Interviewer: The target is a carrier domain-containing protein from Actinomycetes, and the binder is a nanobody.

Target sequence: MSSDVTHTPVGAVTGGIAGEVTLADVLDVVGTILGIEDRVGTFDAATPLFGTLPELDSLAVLELLTALEDRFGITVEDDEVTGGLLETAGTLHEFVRARTR

Starting nanobody: QVQLVESGGGLVQAGGSLRLSCAASGFTSSLLYTAWFRRAPGKEREFVAAINGSGSSTYYTDSVKGRFTISRDHAKNTVSLQMNSLRPEDTAVYYCARMLGLPGGFLEEDVVYWGQGTRVTVSA

Structure prediction before any mutation:
């Protein structure tokens, strides 16, 4: 049992159902990395990411994916990036959730 | 610091072959593909070929398919471009690049690191 639970609305690694990564958890990282913390609260699962957000350029994609790997303990393969994991906030969320337990 | 050093460029007659190599030094993300781009005189830089980190996936622009082969030597940490059946229109400066493979394809704007380039001249 973890005795050091944060009091933020979203836990450091997980939220929602116990141990499960939520869309909000993922969007917190997006907001931090892209410097758009004030805007990610309006995002939903259908919100387009790559190709729509001007802040999400090639370098930002690299930084975001690295941050997600570090924050959630996951590994992203280069061909998975090509496969559209950054299409929407929802596809990114499901990608991260599927690789965390 | 990341450095990409190309080698193997030169002058070759049409129908000939050259092998370009790209040696990487410094730490780079495993998320990045290695790609070759080229710039012919008076033209925009264009994608030629790419290979992923494991070497399991390769991509080529249509004009070089069947003639060029991109490969990875993990022991030497190098990527090579074997160019066969060369044509005068293959004359260009060839650049090694490290880049993301995004759904829109291998676009110049998605390159994170560039090499300095190596010149290939194919004479008639």
């Amino acid at each position: 049992m973890s005795s050091d639970v944060t009091h933020t609305p979203v836990g450091a690694v997980t939220g929602g159902i116990a141990g499960e990564v939520t869309l909000a958890d993922v969007l917190d990282v997006v907001g931090t990395i892209l410097g758009i913390e004030d805007r990610v609260g309006t995002f939903d699962a259908a919100t387009p990411l790559f190709g729509t957000l001007p802040e999400l350029d090639s370098l930002a994609v690299l930084e975001l994916l690295t941050a997600l790997e570090d924050r959630f303990g996951i590994t992203v393969e280069d061909d998975e990036v090509t496969g559209g994991l950054l299409e929407t906030a929802g596809t990114l969320h499901e990608f991260v959730r599927a690789r965390t337990r | 610091q990341v450095q990409l050093v190309e080698s193997g460029g030169g002058l070759v007659q049409a129908g000939g072959s050259l092998r370009l190599s790209c040696a990487a030094s410094g730490f780079t993300s495993s998320l990045l593909y290695t790609a070759w781009f080229r710039r012919a005189p008076g033209k925009e830089r264009e994608f030629v070929a790419a290979i992923n980190g494991s070497g399991s996936s390769t991509y080529y622009t249509d004009s070089v398919k069947g003639r060029f082969t991109i490969s990875r030597d993990h022991a030497k940490n190098t990527v090579s471009l074997q160019m066969n059946s060369l044509r005068p229109e293959d004359t260009a400066v060839y650049y090694c690049a490290r880049m993301l493979g995004l759904p829109g394809g291998f676009l110049e704007e998605d390159v994170v690191y560039w090499g300095q380039g190596t010149r290939v001249t194919v004479s008639a």

How does the starting design sit?

Designer: Its structure, like all those here, is modelled, and every statement about binding rests on computation rather than experiment. Numbering runs sequentially along each chain, without an antibody scheme.

In the binder's CDR1, L31 lies against target L62, L65 and V76, L32 against target L62, and Y33 against target D78. N52 and the backbone of G53, in CDR2, also meet that aspartate. In CDR3, L100 covers target S58, V61 and L62, G101 hydrogen-bonds to target T82, and L102 and P103 rest on target F50.

Interviewer: The first trial is S29F, at a CDR1 serine that only grazes target L62. What happens?

Designer: Predicted affinity decreases, so the starting design remains the incumbent, the best so far. The variant has no reliable pose, which leaves no contacts to explain the loss.

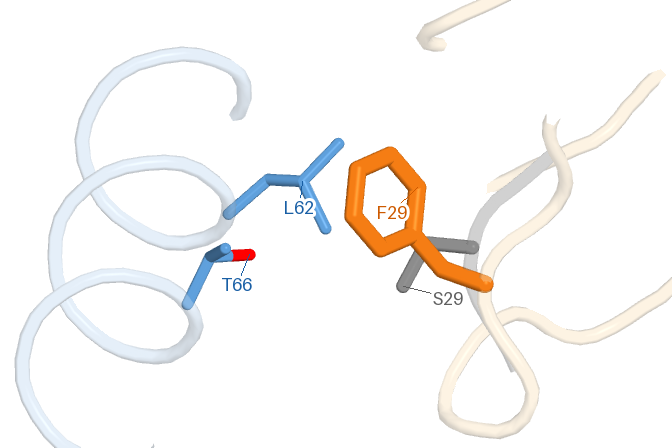
Binder substitution S29F, with the old side chain in gray, the new one in orange, and target L62 and T66 in blue. Here and below, any dashes link polar atoms that lie close in one sampled model; the discussion ignores those that don't recur across predictions.

Interviewer: And S29Y, at the same serine?

Designer: It also scores below the incumbent and is dropped. The tyrosine finds no consistent partner on the target, so the ring seems to add bulk without useful packing.

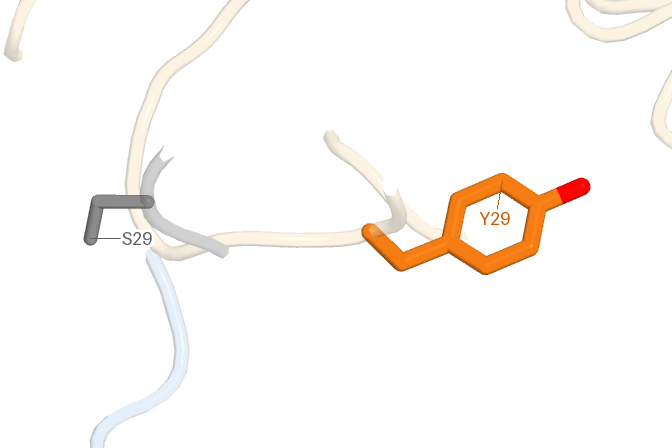
Binder substitution S29Y, with the old binder laid onto the new pose and no target residue close enough to draw.

Interviewer: P103L changes the CDR3 proline resting on target F50. How does it fare?

Designer: Predicted affinity increases, and P103L is carried forward. The leucine still meets target F50. Next door, binder L102 gains target V61, V81 and T82, while binder G101 loses its hydrogen bonding to target T82. Removing the proline's backbone constraint may let the loop settle further onto this largely nonpolar surface.

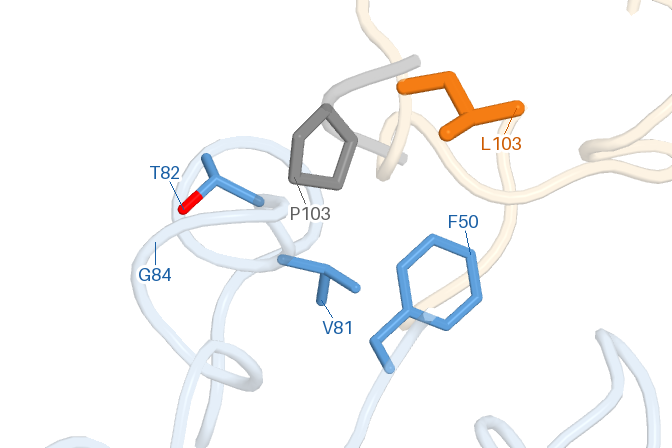
Binder substitution P103L, with target F50, V81, T82 and G84.

Interviewer: What about L31N, where the leucine touches target L62, L65 and V76?

Designer: That is a far poorer predicted binder, and it is discarded. No pose can be trusted, but I infer that a polar amide, though similar in size, cannot replace leucine among those hydrophobic side chains.

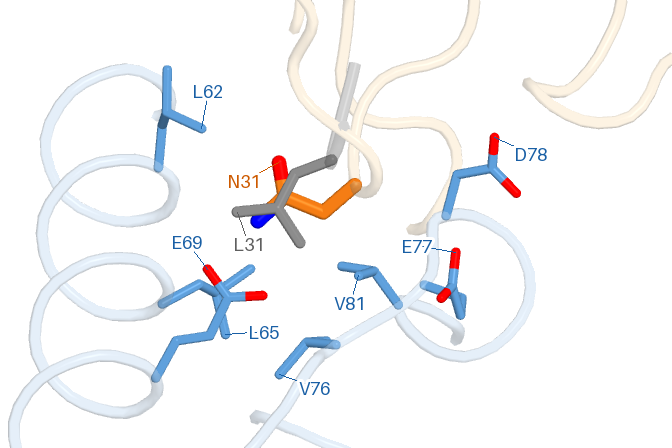
Binder substitution L31N, with nearby target residues including L62, L65 and V76.

Interviewer: N52K replaces a CDR2 asparagine that, in the incumbent, just brushes target D78. What is the result?

Designer: It scores far below the incumbent, which stays. A lysine near an aspartate might suggest a salt bridge, but no dependable pose emerges to show one. The longer side chain may simply not fit.

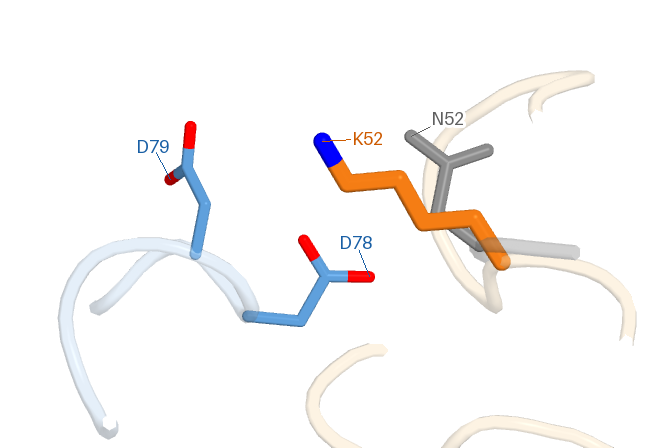
Binder substitution N52K, with target D78 and D79.

Interviewer: L32I swaps a leucine lying on target L62 for its isomer. How does that compare?

Designer: Predicted affinity decreases sharply, so leucine stays. The binder's placement becomes uncertain. Isoleucine branches closer to the backbone, which could disturb the shape of CDR1 even though the residue remains hydrophobic.

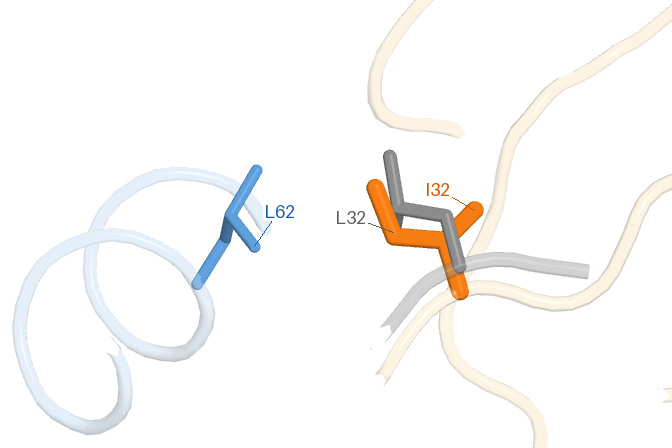
Binder substitution L32I, with target L62.

Interviewer: In CDR3, L100 now sits against target S58 and V61. What does L100M do?

Designer: It makes a much poorer predicted binder and is set aside. Methionine keeps both partners and adds target L62. Binder D110 gains a hydrogen bond to target S58, while binder V112 loses target L59. These contacts do not readily explain so large a loss, though methionine's greater flexibility may contribute.

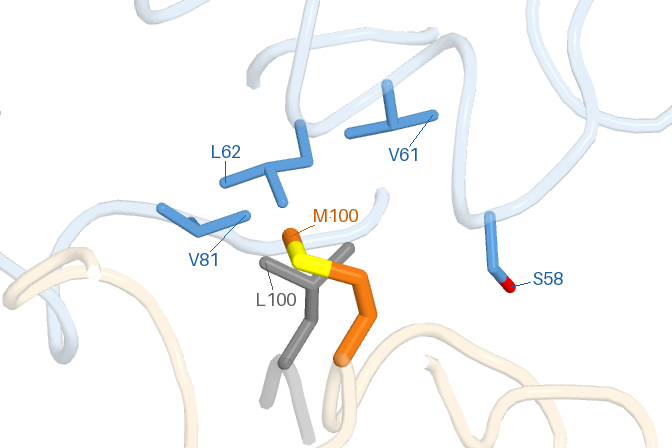
Binder substitution L100M, with target S58, V61, L62 and V81.

Interviewer: And V112E, at the CDR3 valine contacting target S58, L59 and L62?

Designer: The variant scores far below the incumbent, and valine is retained. Glutamate hydrogen-bonds to target S58 and the backbone of target L59. Binder L31 and N52 gain contacts with target E77 and D78 respectively, but binder L102 comes away from target V81, T82 and L86. The new polar bonds probably cannot repay the lost packing and the cost of placing a charge beside leucines.

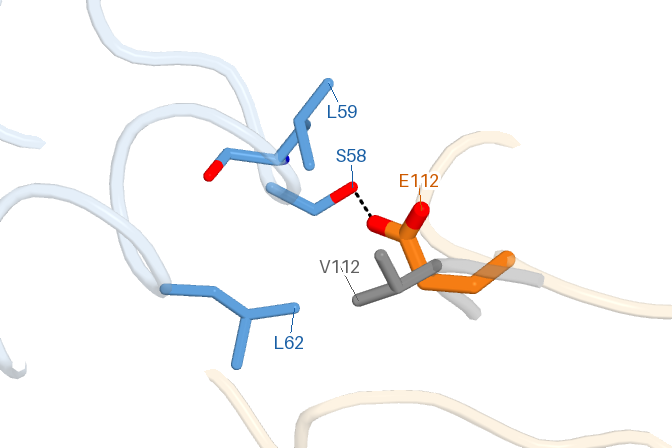
Binder substitution V112E, with target S58, L59 and L62.

Interviewer: L31E returns to the leucine on target L62, L65 and V76. What follows?

Designer: A large decrease in predicted affinity, leaving the incumbent in place. There is no reliable pose to inspect. A carboxylate plausibly suits neither that hydrophobic patch nor the nearby target acids E69 and D78.

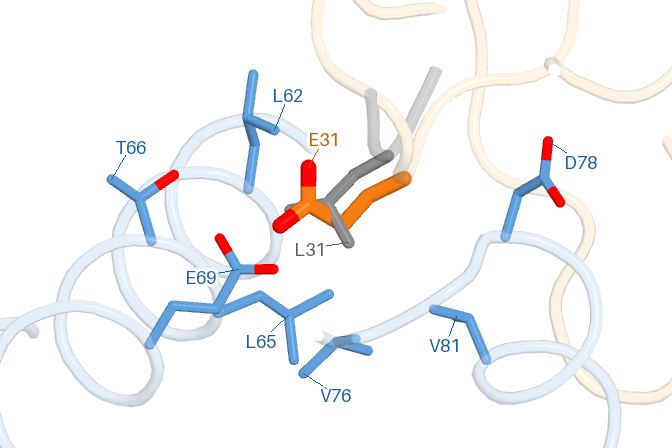
Binder substitution L31E, with target residues including L62, L65, E69, V76 and D78.

Interviewer: G101N gives a side chain to a CDR3 position that only skims target V81. How does it do?

Designer: It scores above the incumbent, so G101N joins P103L. The asparagine itself holds no consistent contact with the target. Elsewhere, the backbone of binder S54 gains a hydrogen bond to target D78, and binder Y33 leaves that residue. An effect on loop conformation is possible, but the contacts leave the cause open.

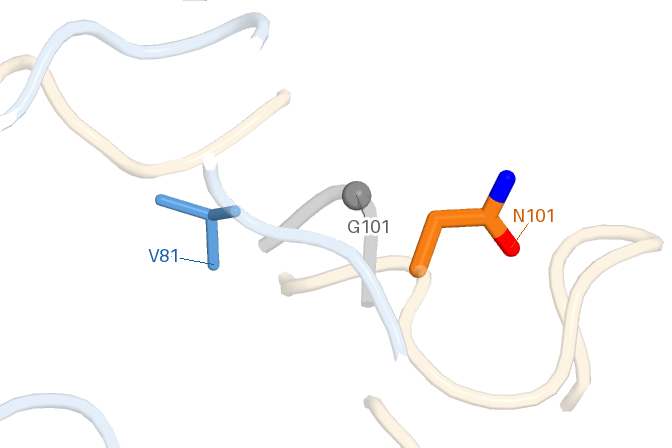
Binder substitution G101N, with target V81.

Interviewer: Binder L31 now touches target V81 as well as L62, L65 and V76. What happens with L31R?

Designer: Predicted affinity decreases steeply, and the substitution is dropped. Arginine keeps target L62 and L65 and forms a salt bridge with target E69, but gives up target V76 and V81. Binder V112 also loses target L59. Together with the asparagine and glutamate results, this suggests that the site needs nonpolar packing, even when a complementary charge is within reach.

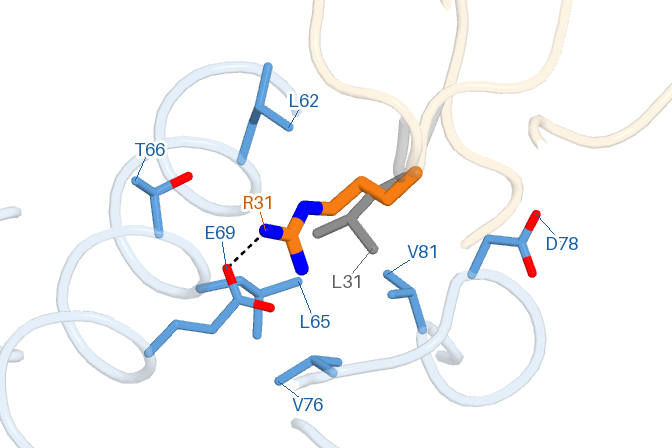
Binder substitution L31R, with target residues including L62, L65, E69, V76 and V81.

Interviewer: Binder L102 lies against target F50, V61, V81 and T82, with a hydrogen bond between its backbone and that of target G83. What about L102I?

Designer: This is a better predicted binder and becomes the incumbent. Isoleucine keeps target F50, V61 and T82 and trades target V81 for L86, while the bond to target G83 is absent in this comparison. Binder Y33 returns to target D78 as binder S54 lets go. The different branching may fit this hydrophobic surface more closely, although the same swap is costly at binder position 32.

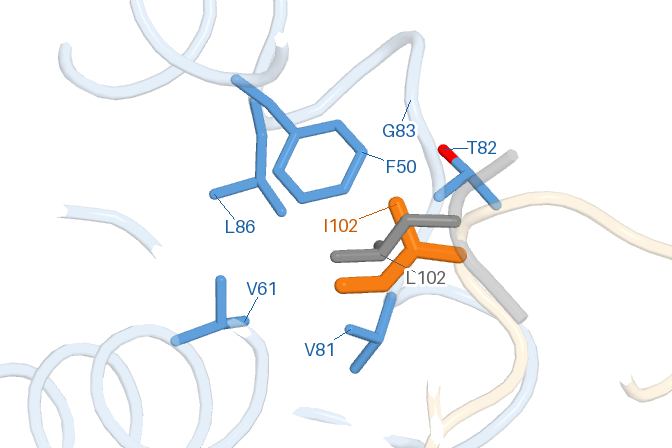
Binder substitution L102I, with target F50, V61, V81, T82, G83 and L86.

Interviewer: D110G removes a CDR3 aspartate that scarcely reaches target S58. What is the effect?

Designer: Predicted affinity is essentially unchanged, so the incumbent keeps its aspartate. Glycine has the same marginal contact, suggesting that this side chain contributes little to the interface.

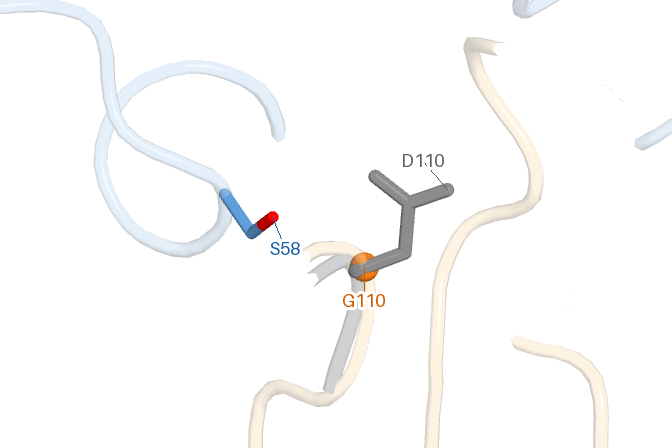
Binder substitution D110G, with target S58.

Interviewer: Y113W changes a CDR3 tyrosine in light contact with target L59 and L62. How does it compare?

Designer: Predicted affinity increases, and Y113W is kept. Tryptophan packs against both leucines, and binder F27 comes onto target L62, though binder L100 loses target S58. The larger ring system probably covers nonpolar surface that tyrosine only approaches.

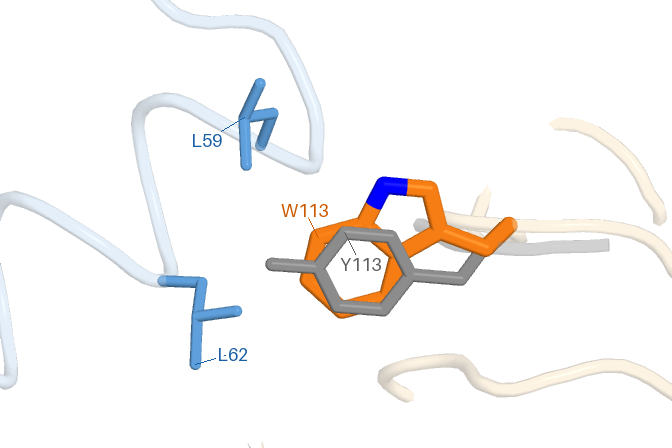
Binder substitution Y113W, with target L59 and L62.

Interviewer: In this incumbent, I102 meets target F50, V61, T82 and L86 and shows the backbone bond to target G83. What does the reversal, I102L, do?

Designer: It scores below the incumbent, so isoleucine stays. Leucine takes target V81 in place of L86 and lacks the backbone bond. Binder L100 regains target S58, but binder Y33 loses target D78 and binder W113 loses target L59. Both directions favor isoleucine. Because the backbone bond comes and goes with either residue, side-chain fit seems the likelier reason.

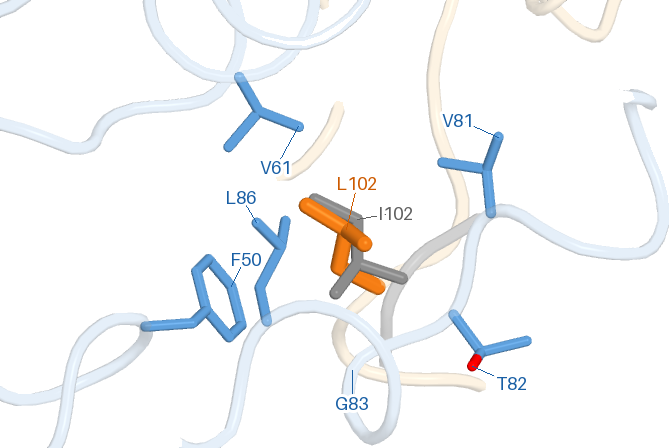
Binder substitution I102L, with target F50, V61, V81, T82, G83 and L86.

Interviewer: And V111I, at a CDR3 valine that grazes target S58?

Designer: It scores about level with the incumbent and is not adopted. Isoleucine makes the same faint contact, so its extra carbon apparently finds nothing to cover.

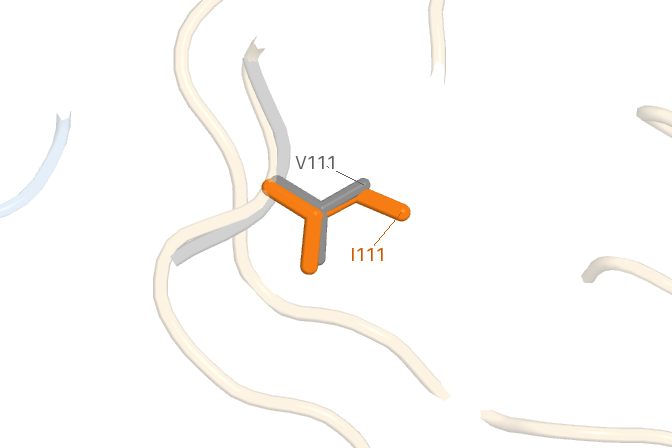
Binder substitution V111I, with no target residue close enough to draw.

Interviewer: S29W revisits the CDR1 serine at the edge of target L62. What comes of it?

Designer: It is a poorer predicted binder, and serine remains. Tryptophan does lie against target L62 and T66, but binder F27 loses target L62 and binder N52 loses a hydrogen bond to target D78. Every aromatic residue tried here scores below serine, so a bulky ring may disturb how CDR1 sits.

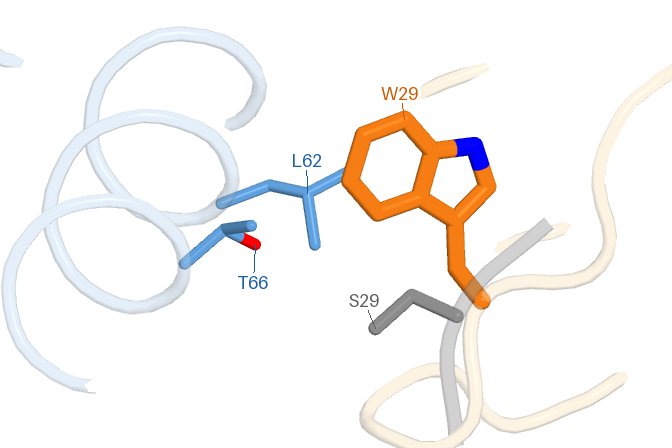
Binder substitution S29W, with target L62 and T66.

Interviewer: G53W replaces a CDR2 glycine that now only brushes target D78. How does it fare?

Designer: Predicted affinity holds about steady, and the incumbent stands. The new residue hydrogen-bonds to target D78 through its backbone, binder N52 loses its own bond there, and binder L100 regains target S58. One bond seems to replace another, with little contribution from the ring.

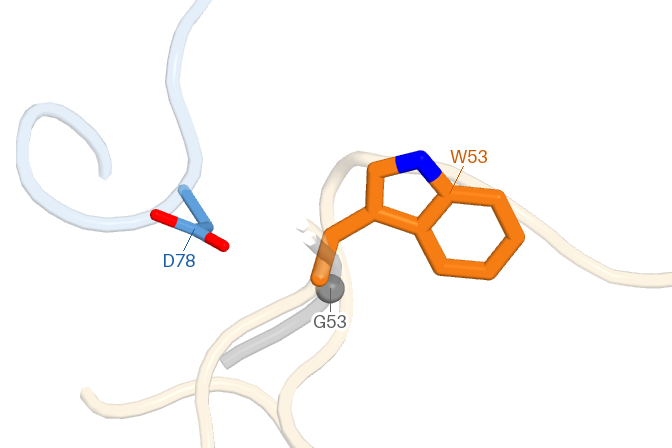
Binder substitution G53W, with target D78.

Interviewer: Which design is best overall?

Designer: The one carrying G101N+L102I+P103L+Y113W, all in CDR3. It is a far better predicted binder than the start, and its interface is modelled with confidence.

Final sequence: QVQLVESGGGLVQAGGSLRLSCAASGFTSSLLYTAWFRRAPGKEREFVAAINGSGSSTYYTDSVKGRFTISRDHAKNTVSLQMNSLRPEDTAVYYCARMLNILGGFLEEDVVWWGQGTRVTVSA

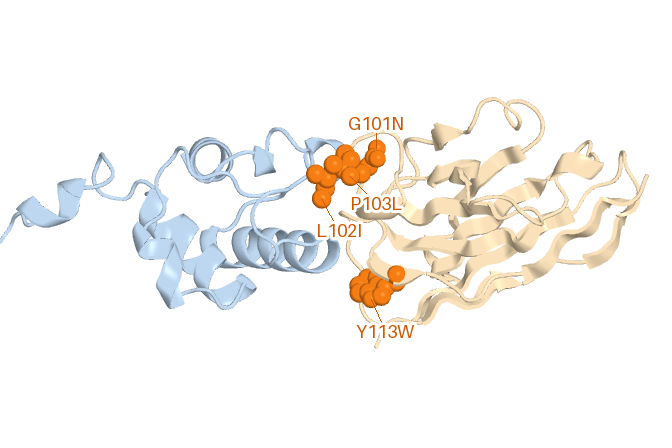
The whole final complex, with the target in pale blue, the binder in pale orange, and the side chains of G101N+L102I+P103L+Y113W as orange spheres.

Interviewer: What does this target want from a binder?

Designer: The predictions favor hydrophobic side chains of particular shapes. In CDR1, that means leucine at 31 against target L62, L65 and V76, and leucine at 32 against target L62. In CDR3, they favor leucine at 100 on target V61 and V81, isoleucine at 102 among target F50, V61, T82 and L86, and leucine at 103 on target F50. Binder V112 and W113 cover the target helix around L59.

Polar contacts accompany this modelled core: binder N52 bonds to target D78, and the backbones of binder I102 and E109 bond to target G83 and S58 respectively. Asparagine is favored over glycine at binder 101, perhaps indirectly, while the substitutions tried at binder 53, 110 and 111 make little difference.

On the binder, the predictions disfavor polar or charged residues at 31, glutamate at 112, lysine at 52 and aromatic rings at 29. They also penalize the seemingly mild L32I and L100M, so matching a residue's general chemistry is not enough at those positions.